# Designing a minibinder against a Pseudomonas DUF2513 protein

The target is a DUF2513 domain-containing protein from Pseudomonas.

Target sequence: MDIEHNAKNLLFLIAQLSADHPKSSAQLHGKPDDVLAGLRQLHLLHLITGTITHGSIKDPLGYQWASAENILLTKRGEAFKPV

Starting binder sequence: EEEEEEEEEEEERKARFRRFRREARKLRREAEEEVRRTGSAEAKARLRLLVAFIDLVGDYHKRQARQS

Modelled complex:
């Protein structure tokens, strides 16, 4: 997977999130697969919290995300938001 | 009044950058320790993504600074 693409995707997603206004994965802009993959990465990095629904598709890192609700930045995640 | 507002914006920008640097260093150290402890391909890939992401956010902070 292209690391540069993934990093840009993380920035694109984190810019849409906040610590005090929950959002769902369906409310975020971007290709659905990129949104879910990027949110999974942000969650693994401890930058967001949320209620995750896993799908049936599995890759080497575990089950893929089908959706996520109540997504908020953690305190750490706030530090990575550019504005 | 304009000078005061500009000064507040600059201080806020500096504070945000300082927080980013602090948290990025912590997270990077944690990821590096996990690589040392586990040696796993997953941990190594996560560290590489984190470094690229930190660099990209850092570039955004530089763009927000006024150029003259």
């Amino acid at each position: 997977m292209d690391i540069e693409h993934n990093a840009k995707n993380l920035l694109f997603l984190i810019a849409q999130l906040s610590a005090d206004h929950p959002k769902s994965s369906a409310q975020l802009h971007g290709k659905p697969d990129d949104v879910l993959a990027g949110l999974r990465q942000l969650h693994l990095l401890h930058l967001i919290t949320g209620t995750i629904t896993h799908g049936s598709i599995k890759d080497p890192l575990g089950y893929q995300w089908a959706s996520a609700e109540n997504i908020l930045l953690t305190k750490r995640g706030e530090a990575f938001k550019p504005v | 009044e304009e000078e005061e507002e500009e000064e507040e914006e600059e201080e806020e920008r500096k504070a945000r950058f300082r927080r980013f640097r602090r948290e990025a260093r912590k997270l990077r150290r944690e990821a590096e320790e996990e690589v040392r402890r586990t040696g796993s391909a997953e941990a190594k890939a996560r560290l590489r993504l984190l470094v690229a992401f930190i660099d990209l956010v850092g570039d955004y902070h530089k763009r927000q600074a006024r150029q003259s």

Every structure here is a prediction, and every verdict on binding is computed from the modelled interface rather than measured.

## Contacts at both ends of the target chain

Problem: Round 1 mutates the binder's tyrosine 60 to glutamate. Tyr60, on the second helix, rests against the target's Pro82. How does the mutant compare with the starting design?

Solution: It is expected to be a stronger binder and becomes the current lead. Glu60 still meets Pro82, and the binder's Gln64 gains contact with the target's Val83. A smaller, charged side chain may let this end of the helix settle against the target's tail.

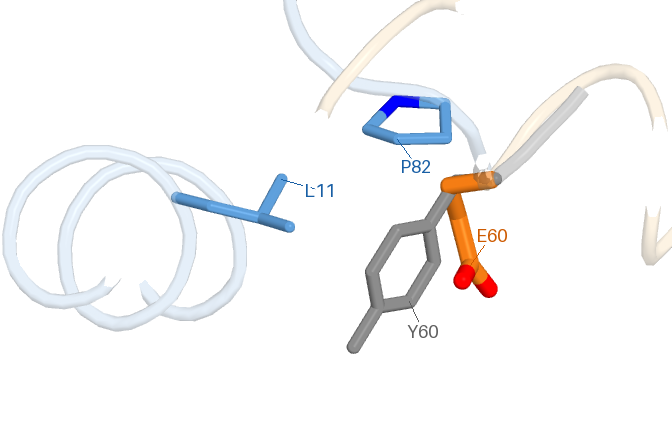
Tyrosine 60 (gray) to glutamate (orange), with the target's Leu11 and Pro82 in blue. Dashes in these pictures mark polar contacts in a single prediction; the text follows the consensus of the predictions, so the two can differ.

Problem: On the binder's first helix, Glu23 forms a salt bridge with the target's Arg76 and touches its Ala79. What follows when round 2 changes glutamate 23 to glutamine?

Solution: Predicted binding is about the same, so the current lead stays. Gln23 touches both residues and hydrogen-bonds to Arg76, which may make up for the lost charge pair.

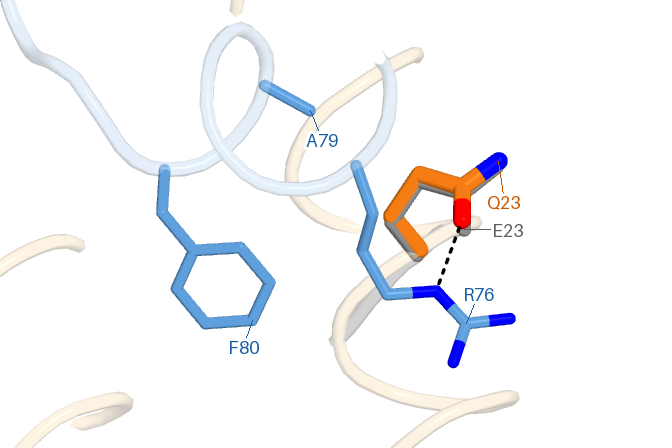
Glutamate 23 to glutamine, beside the target's Arg76, Ala79 and Phe80.

Problem: Round 3 changes arginine 19 to lysine, where the first helix meets the target's Ala79. Does the type of basic side chain matter?

Solution: The predicted effect is neutral, and the mutation is set aside. Lys19 keeps the Ala79 contact, probably because it offers a similar hydrocarbon stem.

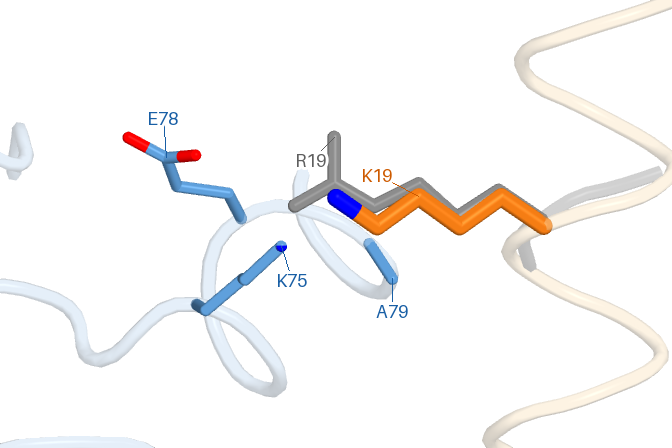
Arginine 19 to lysine, near the target's Lys75, Glu78 and Ala79.

Problem: The binder's Arg48, on the second helix, lies against the target's Ile3. How does round 4, arginine 48 to lysine, fare?

Solution: It roughly ties in silico and is not kept. Lysine also reaches Ile3, so arginine's guanidinium group seems unnecessary here.

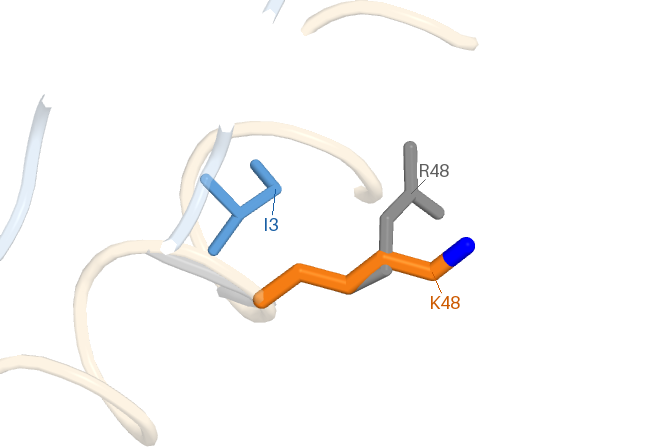
Arginine 48 to lysine, with the target's Ile3.

Problem: Round 5 shortens leucine 49 to valine. From the second helix, Leu49 contacts the target's Asn6, Ala7, Leu10 and Gln41. What is the predicted effect?

Solution: There is little change, and leucine stays. Val49 touches the target's Ile3 and Asn6, while the binder's Phe53 gains the target's Ala7 and loses its Leu42. The packing appears able to rearrange around a smaller hydrophobic residue.

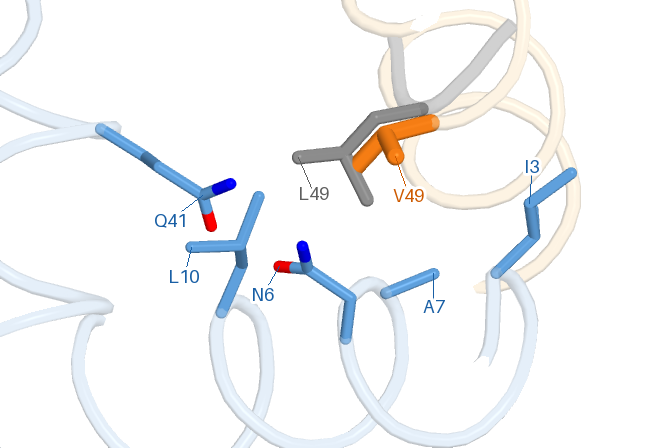
Leucine 49 to valine, among the target's Ile3, Asn6, Ala7, Leu10 and Gln41.

## Around the target's Phe80 and Leu61

Problem: Ala24, on the binder's first helix, sits against the target's Phe80. What happens when round 6 mutates alanine 24 to threonine?

Solution: The mutant is a far poorer predicted binder and is dropped. Thr24 still touches Phe80, so the contacts alone do not explain the loss. A branched, partly polar residue may fit badly in a tight space, and threonine also favors helices less than alanine does.

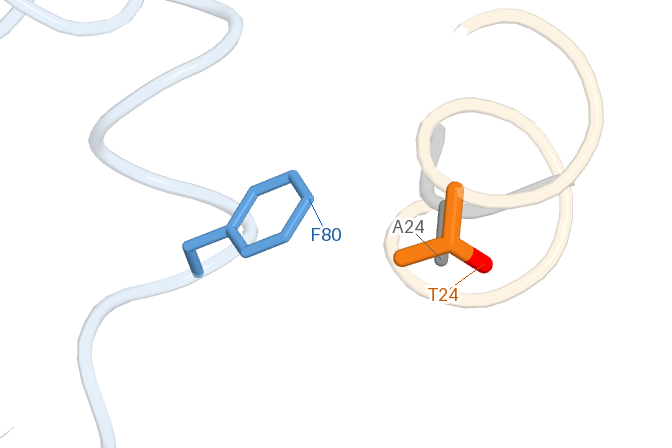
Alanine 24 to threonine, next to the target's Phe80.

Problem: Round 7 changes histidine 61 to glutamine. This second-helix residue only grazes the target's Ala79 and Pro82. Does the prediction move?

Solution: Hardly, and the current lead stands. Gln61 brushes the target's Ala79 and Lys81, and the binder's Glu23 picks up the target's Phe80. Such light contacts at position 61 probably contribute little.

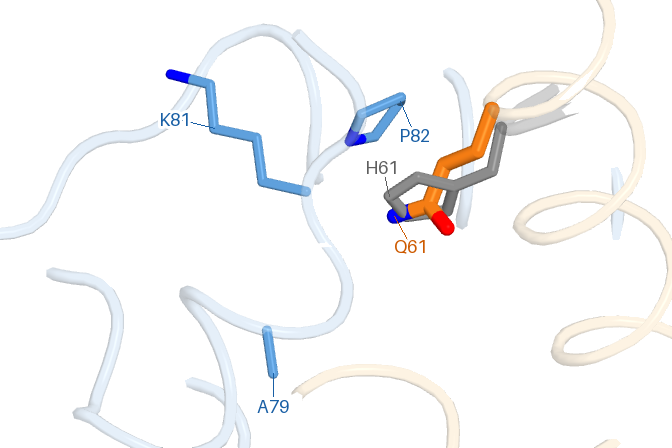
Histidine 61 to glutamine, near the target's Ala79, Lys81 and Pro82.

Problem: In the current lead, Arg46 on the second helix makes only glancing contact with the target's Leu61. What does round 8, arginine 46 to serine, do?

Solution: The two designs are about equal by the score, so serine is not adopted. Ser46 also just skims Leu61, suggesting that arginine's length and charge add little.

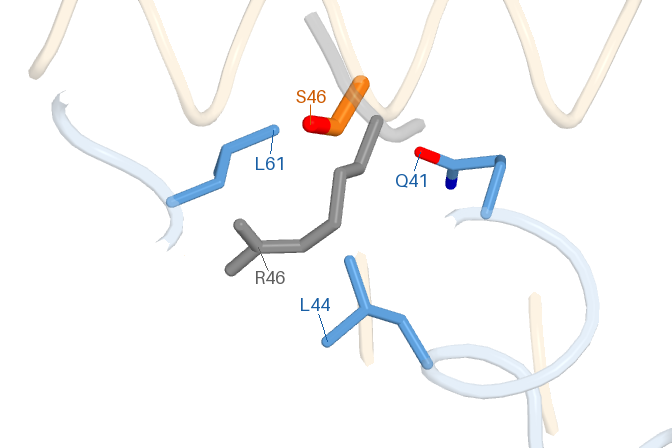
Arginine 46 to serine, with the target's Gln41, Leu44 and Leu61.

## The rim of the interface

Problem: Round 9 enlarges alanine 45 to valine, at a second-helix position with no consistent target contact. How does the mutant compare?

Solution: Expected binding is much the same, and alanine remains. Val45 reaches the target's Met1, but a contact with a potentially mobile chain end may be worth little.

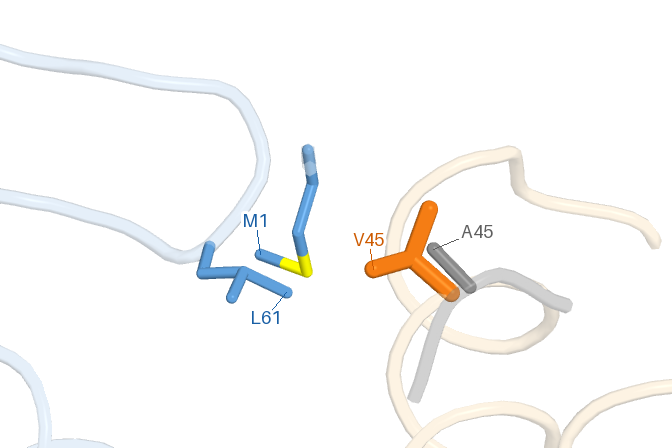
Alanine 45 to valine, near the target's Met1 and Leu61.

Problem: The binder's Glu30, on the first helix, forms a salt bridge with the target's Arg76. What comes of changing glutamate 30 to leucine in round 10?

Solution: The mutant performs about as well in silico and is not carried forward. Leu30 has no lasting hold on the target, and the binder's Glu23, Ala24 and Phe53 lose the target's Ala79, Phe80 and Ile14, respectively. The contacts do not explain the tie, though an exposed salt bridge often adds little because water competes for both charges.

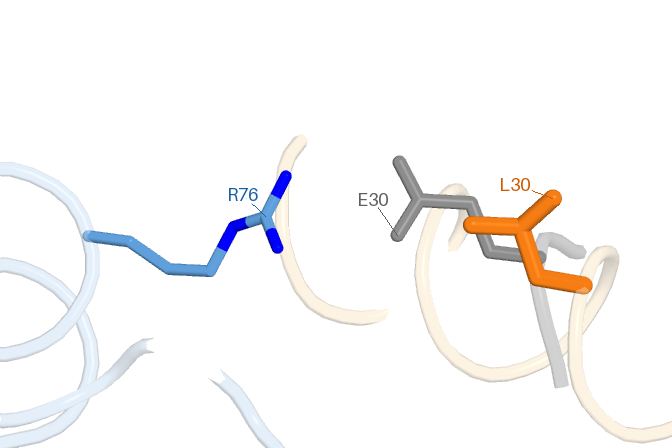
Glutamate 30 to leucine, with the target's Arg76.

Problem: Round 11 mutates lysine 62 to arginine. Lys62, on the second helix, has no regular partner on the target. What is expected?

Solution: Predicted binding holds level, and the current lead is unchanged. Arg62 finds no partner either, which likely explains the result.

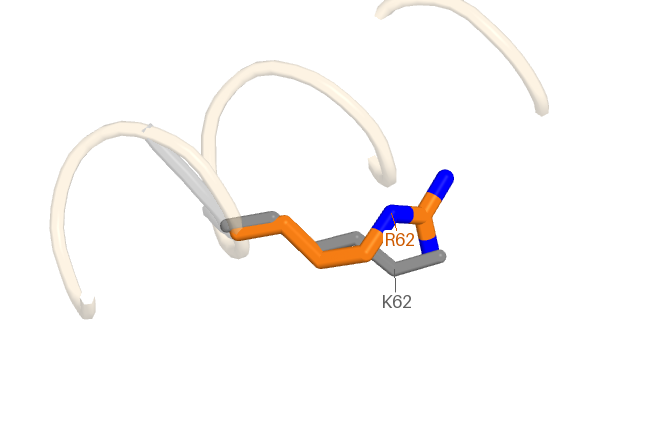
Lysine 62 to arginine, with no target residue close enough to show.

Problem: Round 12 trims arginine 19 to alanine, at the first-helix contact with the target's Ala79. Does side-chain length matter here?

Solution: Not appreciably by the score, so arginine stays. Ala19 keeps only a faint contact with Ala79. With lysine and alanine both tolerated, this position seems to carry little of the interface.

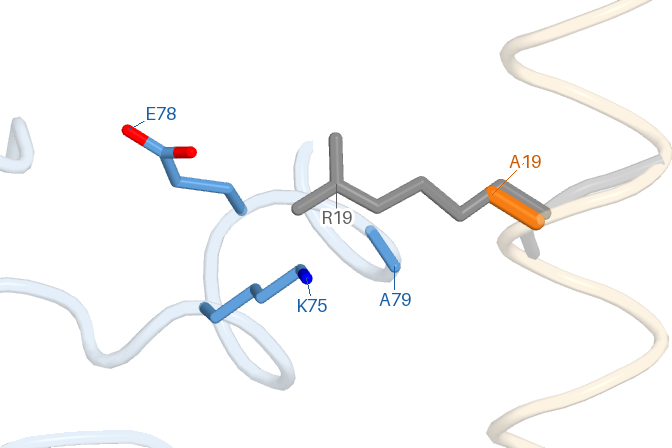
Arginine 19 to alanine, beside the target's Lys75, Glu78 and Ala79.

## The binder face opposite Phe80 and Leu11

Problem: Val57, on the binder's second helix, leans on the target's Phe80. How does round 13, valine 57 to phenylalanine, turn out?

Solution: The predicted effect is strongly negative, and valine is retained. Phe57 touches the target's Leu11, Phe80 and Lys81. The binder's Glu23 gains the target's Phe80, and its Arg46 gains the target's Leu44 and Leu45. However, the binder's Phe53 and Glu60 lose the target's Leu42 and Pro82, respectively. The bulky ring probably forces a shift in the pose, so new contacts need not mean a better fit.

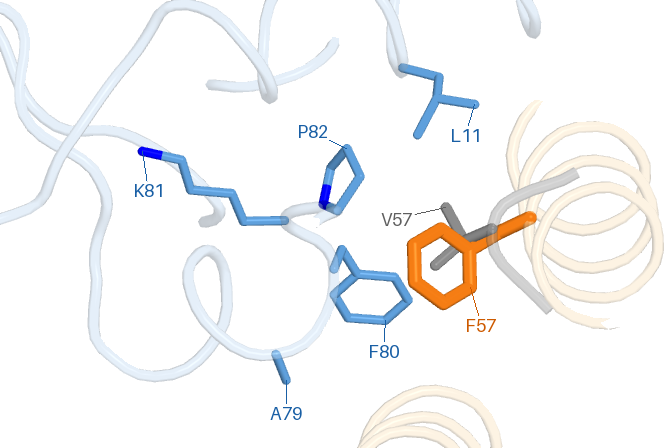
Valine 57 to phenylalanine, among the target's Leu11, Phe80, Lys81 and Pro82.

Problem: Round 14 changes phenylalanine 20 to glutamate. From the first helix, Phe20 meets the target's Phe80. What does the prediction show?

Solution: This mutant is expected to be a much weaker binder and is discarded. Glu20 touches the target's Ala79 and Phe80, likely placing a charge on a nonpolar surface that suits an aromatic ring. Farther away, the binder's Arg48 loses the target's Ile3, and its Leu49 trades the target's Asn6 and Ala7 for Leu45.

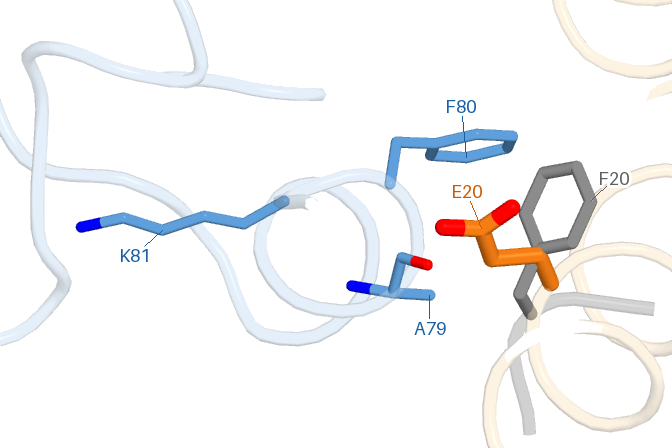
Phenylalanine 20 to glutamate, with the target's Ala79, Phe80 and Lys81.

Problem: Round 15 mutates alanine 24 to glycine, removing the first-helix methyl group that touches the target's Phe80. How does it fare?

Solution: It is a comparable predicted binder and is not kept. Gly24 scarcely reaches Phe80, the binder's Glu23 now contacts that residue, and the binder's Phe53 loses the target's Leu42. Set beside the threonine result, this suggests that staying small matters more than the methyl contact.

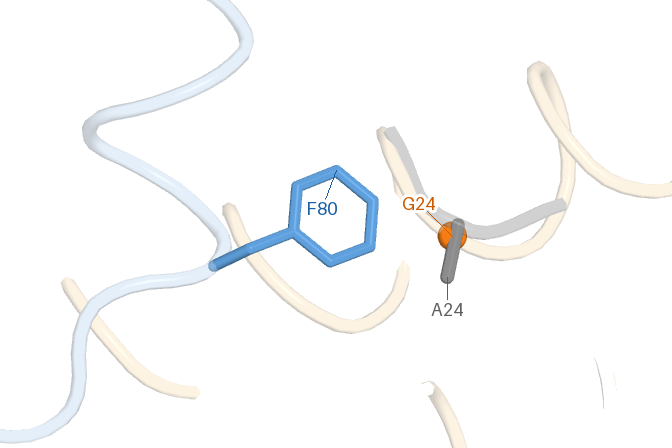
Alanine 24 to glycine, next to the target's Phe80.

Problem: Round 16 changes glutamate 23 to methionine. This first-helix glutamate pairs with the target's Arg76 and touches its Ala79. What does a nonpolar replacement do?

Solution: It makes no clear difference in silico, and glutamate stays. Met23 lies along the target's Arg76, Ala79 and Phe80, while Phe80 gains the binder's Leu50 and loses its Ala24. Nonpolar packing may offset the missing salt bridge, which again looks dispensable.

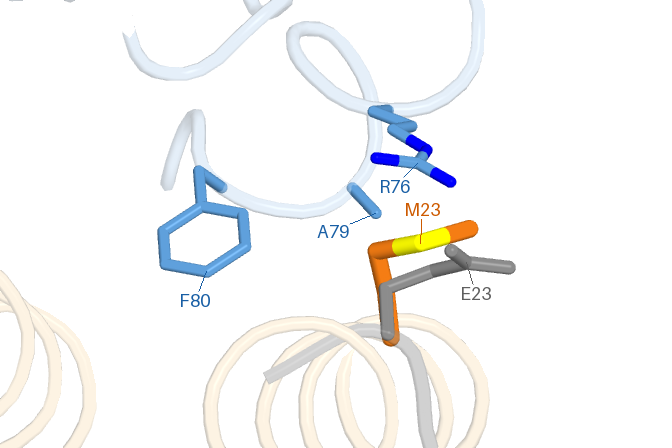
Glutamate 23 to methionine, beside the target's Arg76, Ala79 and Phe80.

Problem: Phe53, on the binder's second helix, contacts the target's Leu10, Leu11, Ile14, Leu42, Leu47 and Phe80. What results from round 17, phenylalanine 53 to aspartate?

Solution: The mutant underperforms by a wide margin in silico and is rejected. It cannot be placed reliably on the target, so its contacts are unknown. A short, charged side chain would presumably leave this hydrophobic pocket unfilled and be costly to bury.

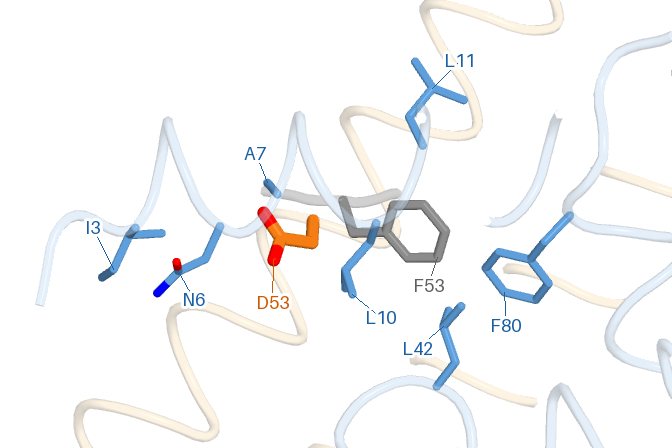
Phenylalanine 53 to aspartate, overlaid on the earlier design's pose, among target residues including Leu10, Leu11, Leu42 and Phe80.

## The two ends of the binding surface

Problem: Round 18 mutates arginine 16 to glutamine, at a first-helix site without persistent target contact. Is predicted binding affected?

Solution: It is essentially unchanged, and the current lead holds. Gln16 lightly brushes the target's Val83, probably too little to matter.

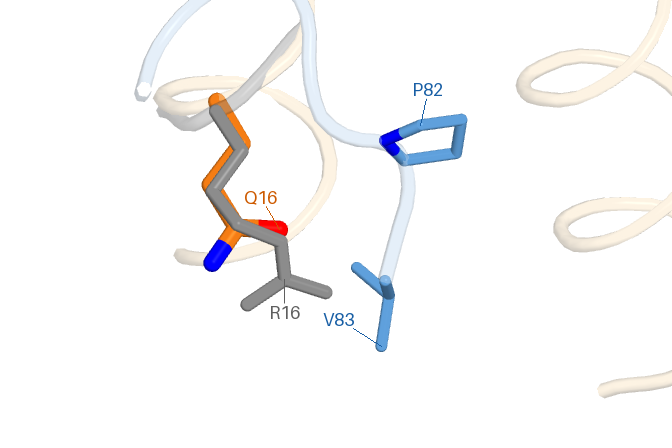
Arginine 16 to glutamine, near the target's Pro82 and Val83.

Problem: Round 19 changes arginine 46 to leucine, where the second helix just skims the target's Leu61. How does this mutant compare?

Solution: It is superior by the score and becomes the current lead. Leu46 nestles against the target's Leu44 and Leu45. Since serine is neutral here, the gain likely comes from added hydrophobic packing rather than from removing the charge.

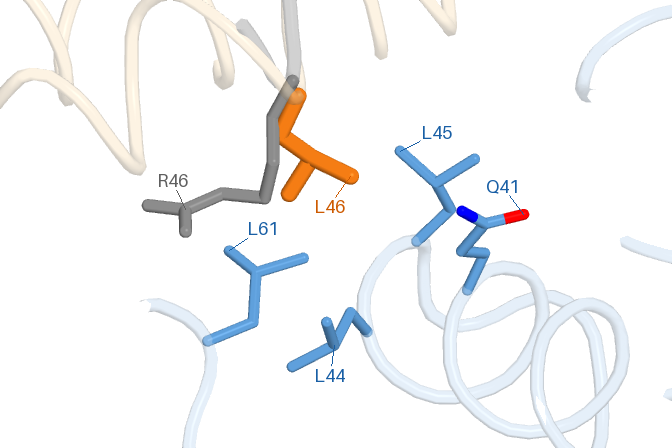
Arginine 46 to leucine, with the target's Gln41, Leu44, Leu45 and Leu61.

## The interface as a whole

The best design carries tyrosine 60 to glutamate and arginine 46 to leucine, and it is a far better predicted binder than the starting design.

Final binder sequence: EEEEEEEEEEEERKARFRRFRREARKLRREAEEEVRRTGSAEAKALLRLLVAFIDLVGDEHKRQARQS

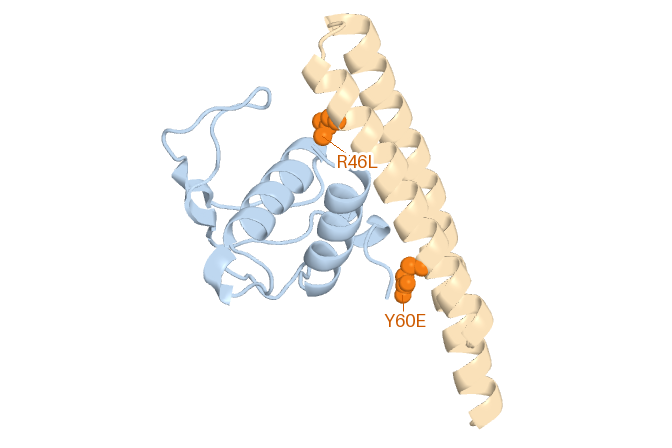
The final complex, with the target pale blue, the binder pale orange and the side chains that differ from the start as orange spheres.

The predictions favor a closely fitted nonpolar core around the target's Phe80 and the neighboring pocket lined by its Leu10, Leu11, Ile14, Leu42 and Leu47. On the binder, that means large hydrophobic residues such as phenylalanine at 20 and 53, a compact one such as valine at 57, and alanine or glycine at 24. Toward the ends of the interface, they favor leucine at 46, facing the target's Leu44 and Leu45, and glutamate over tyrosine at 60, beside its Pro82.

Binder positions 16, 19, 45, 48, 49, 61 and 62 tolerate the substitutions tried. The salt bridges from Glu23 and Glu30 to the target's Arg76 can each be given up at little predicted cost, though losing both is untested. What the predictions penalize is disturbing the core, so avoid acidic residues at 20 and 53, a bulky ring at 57, and a larger, branched residue such as threonine at 24.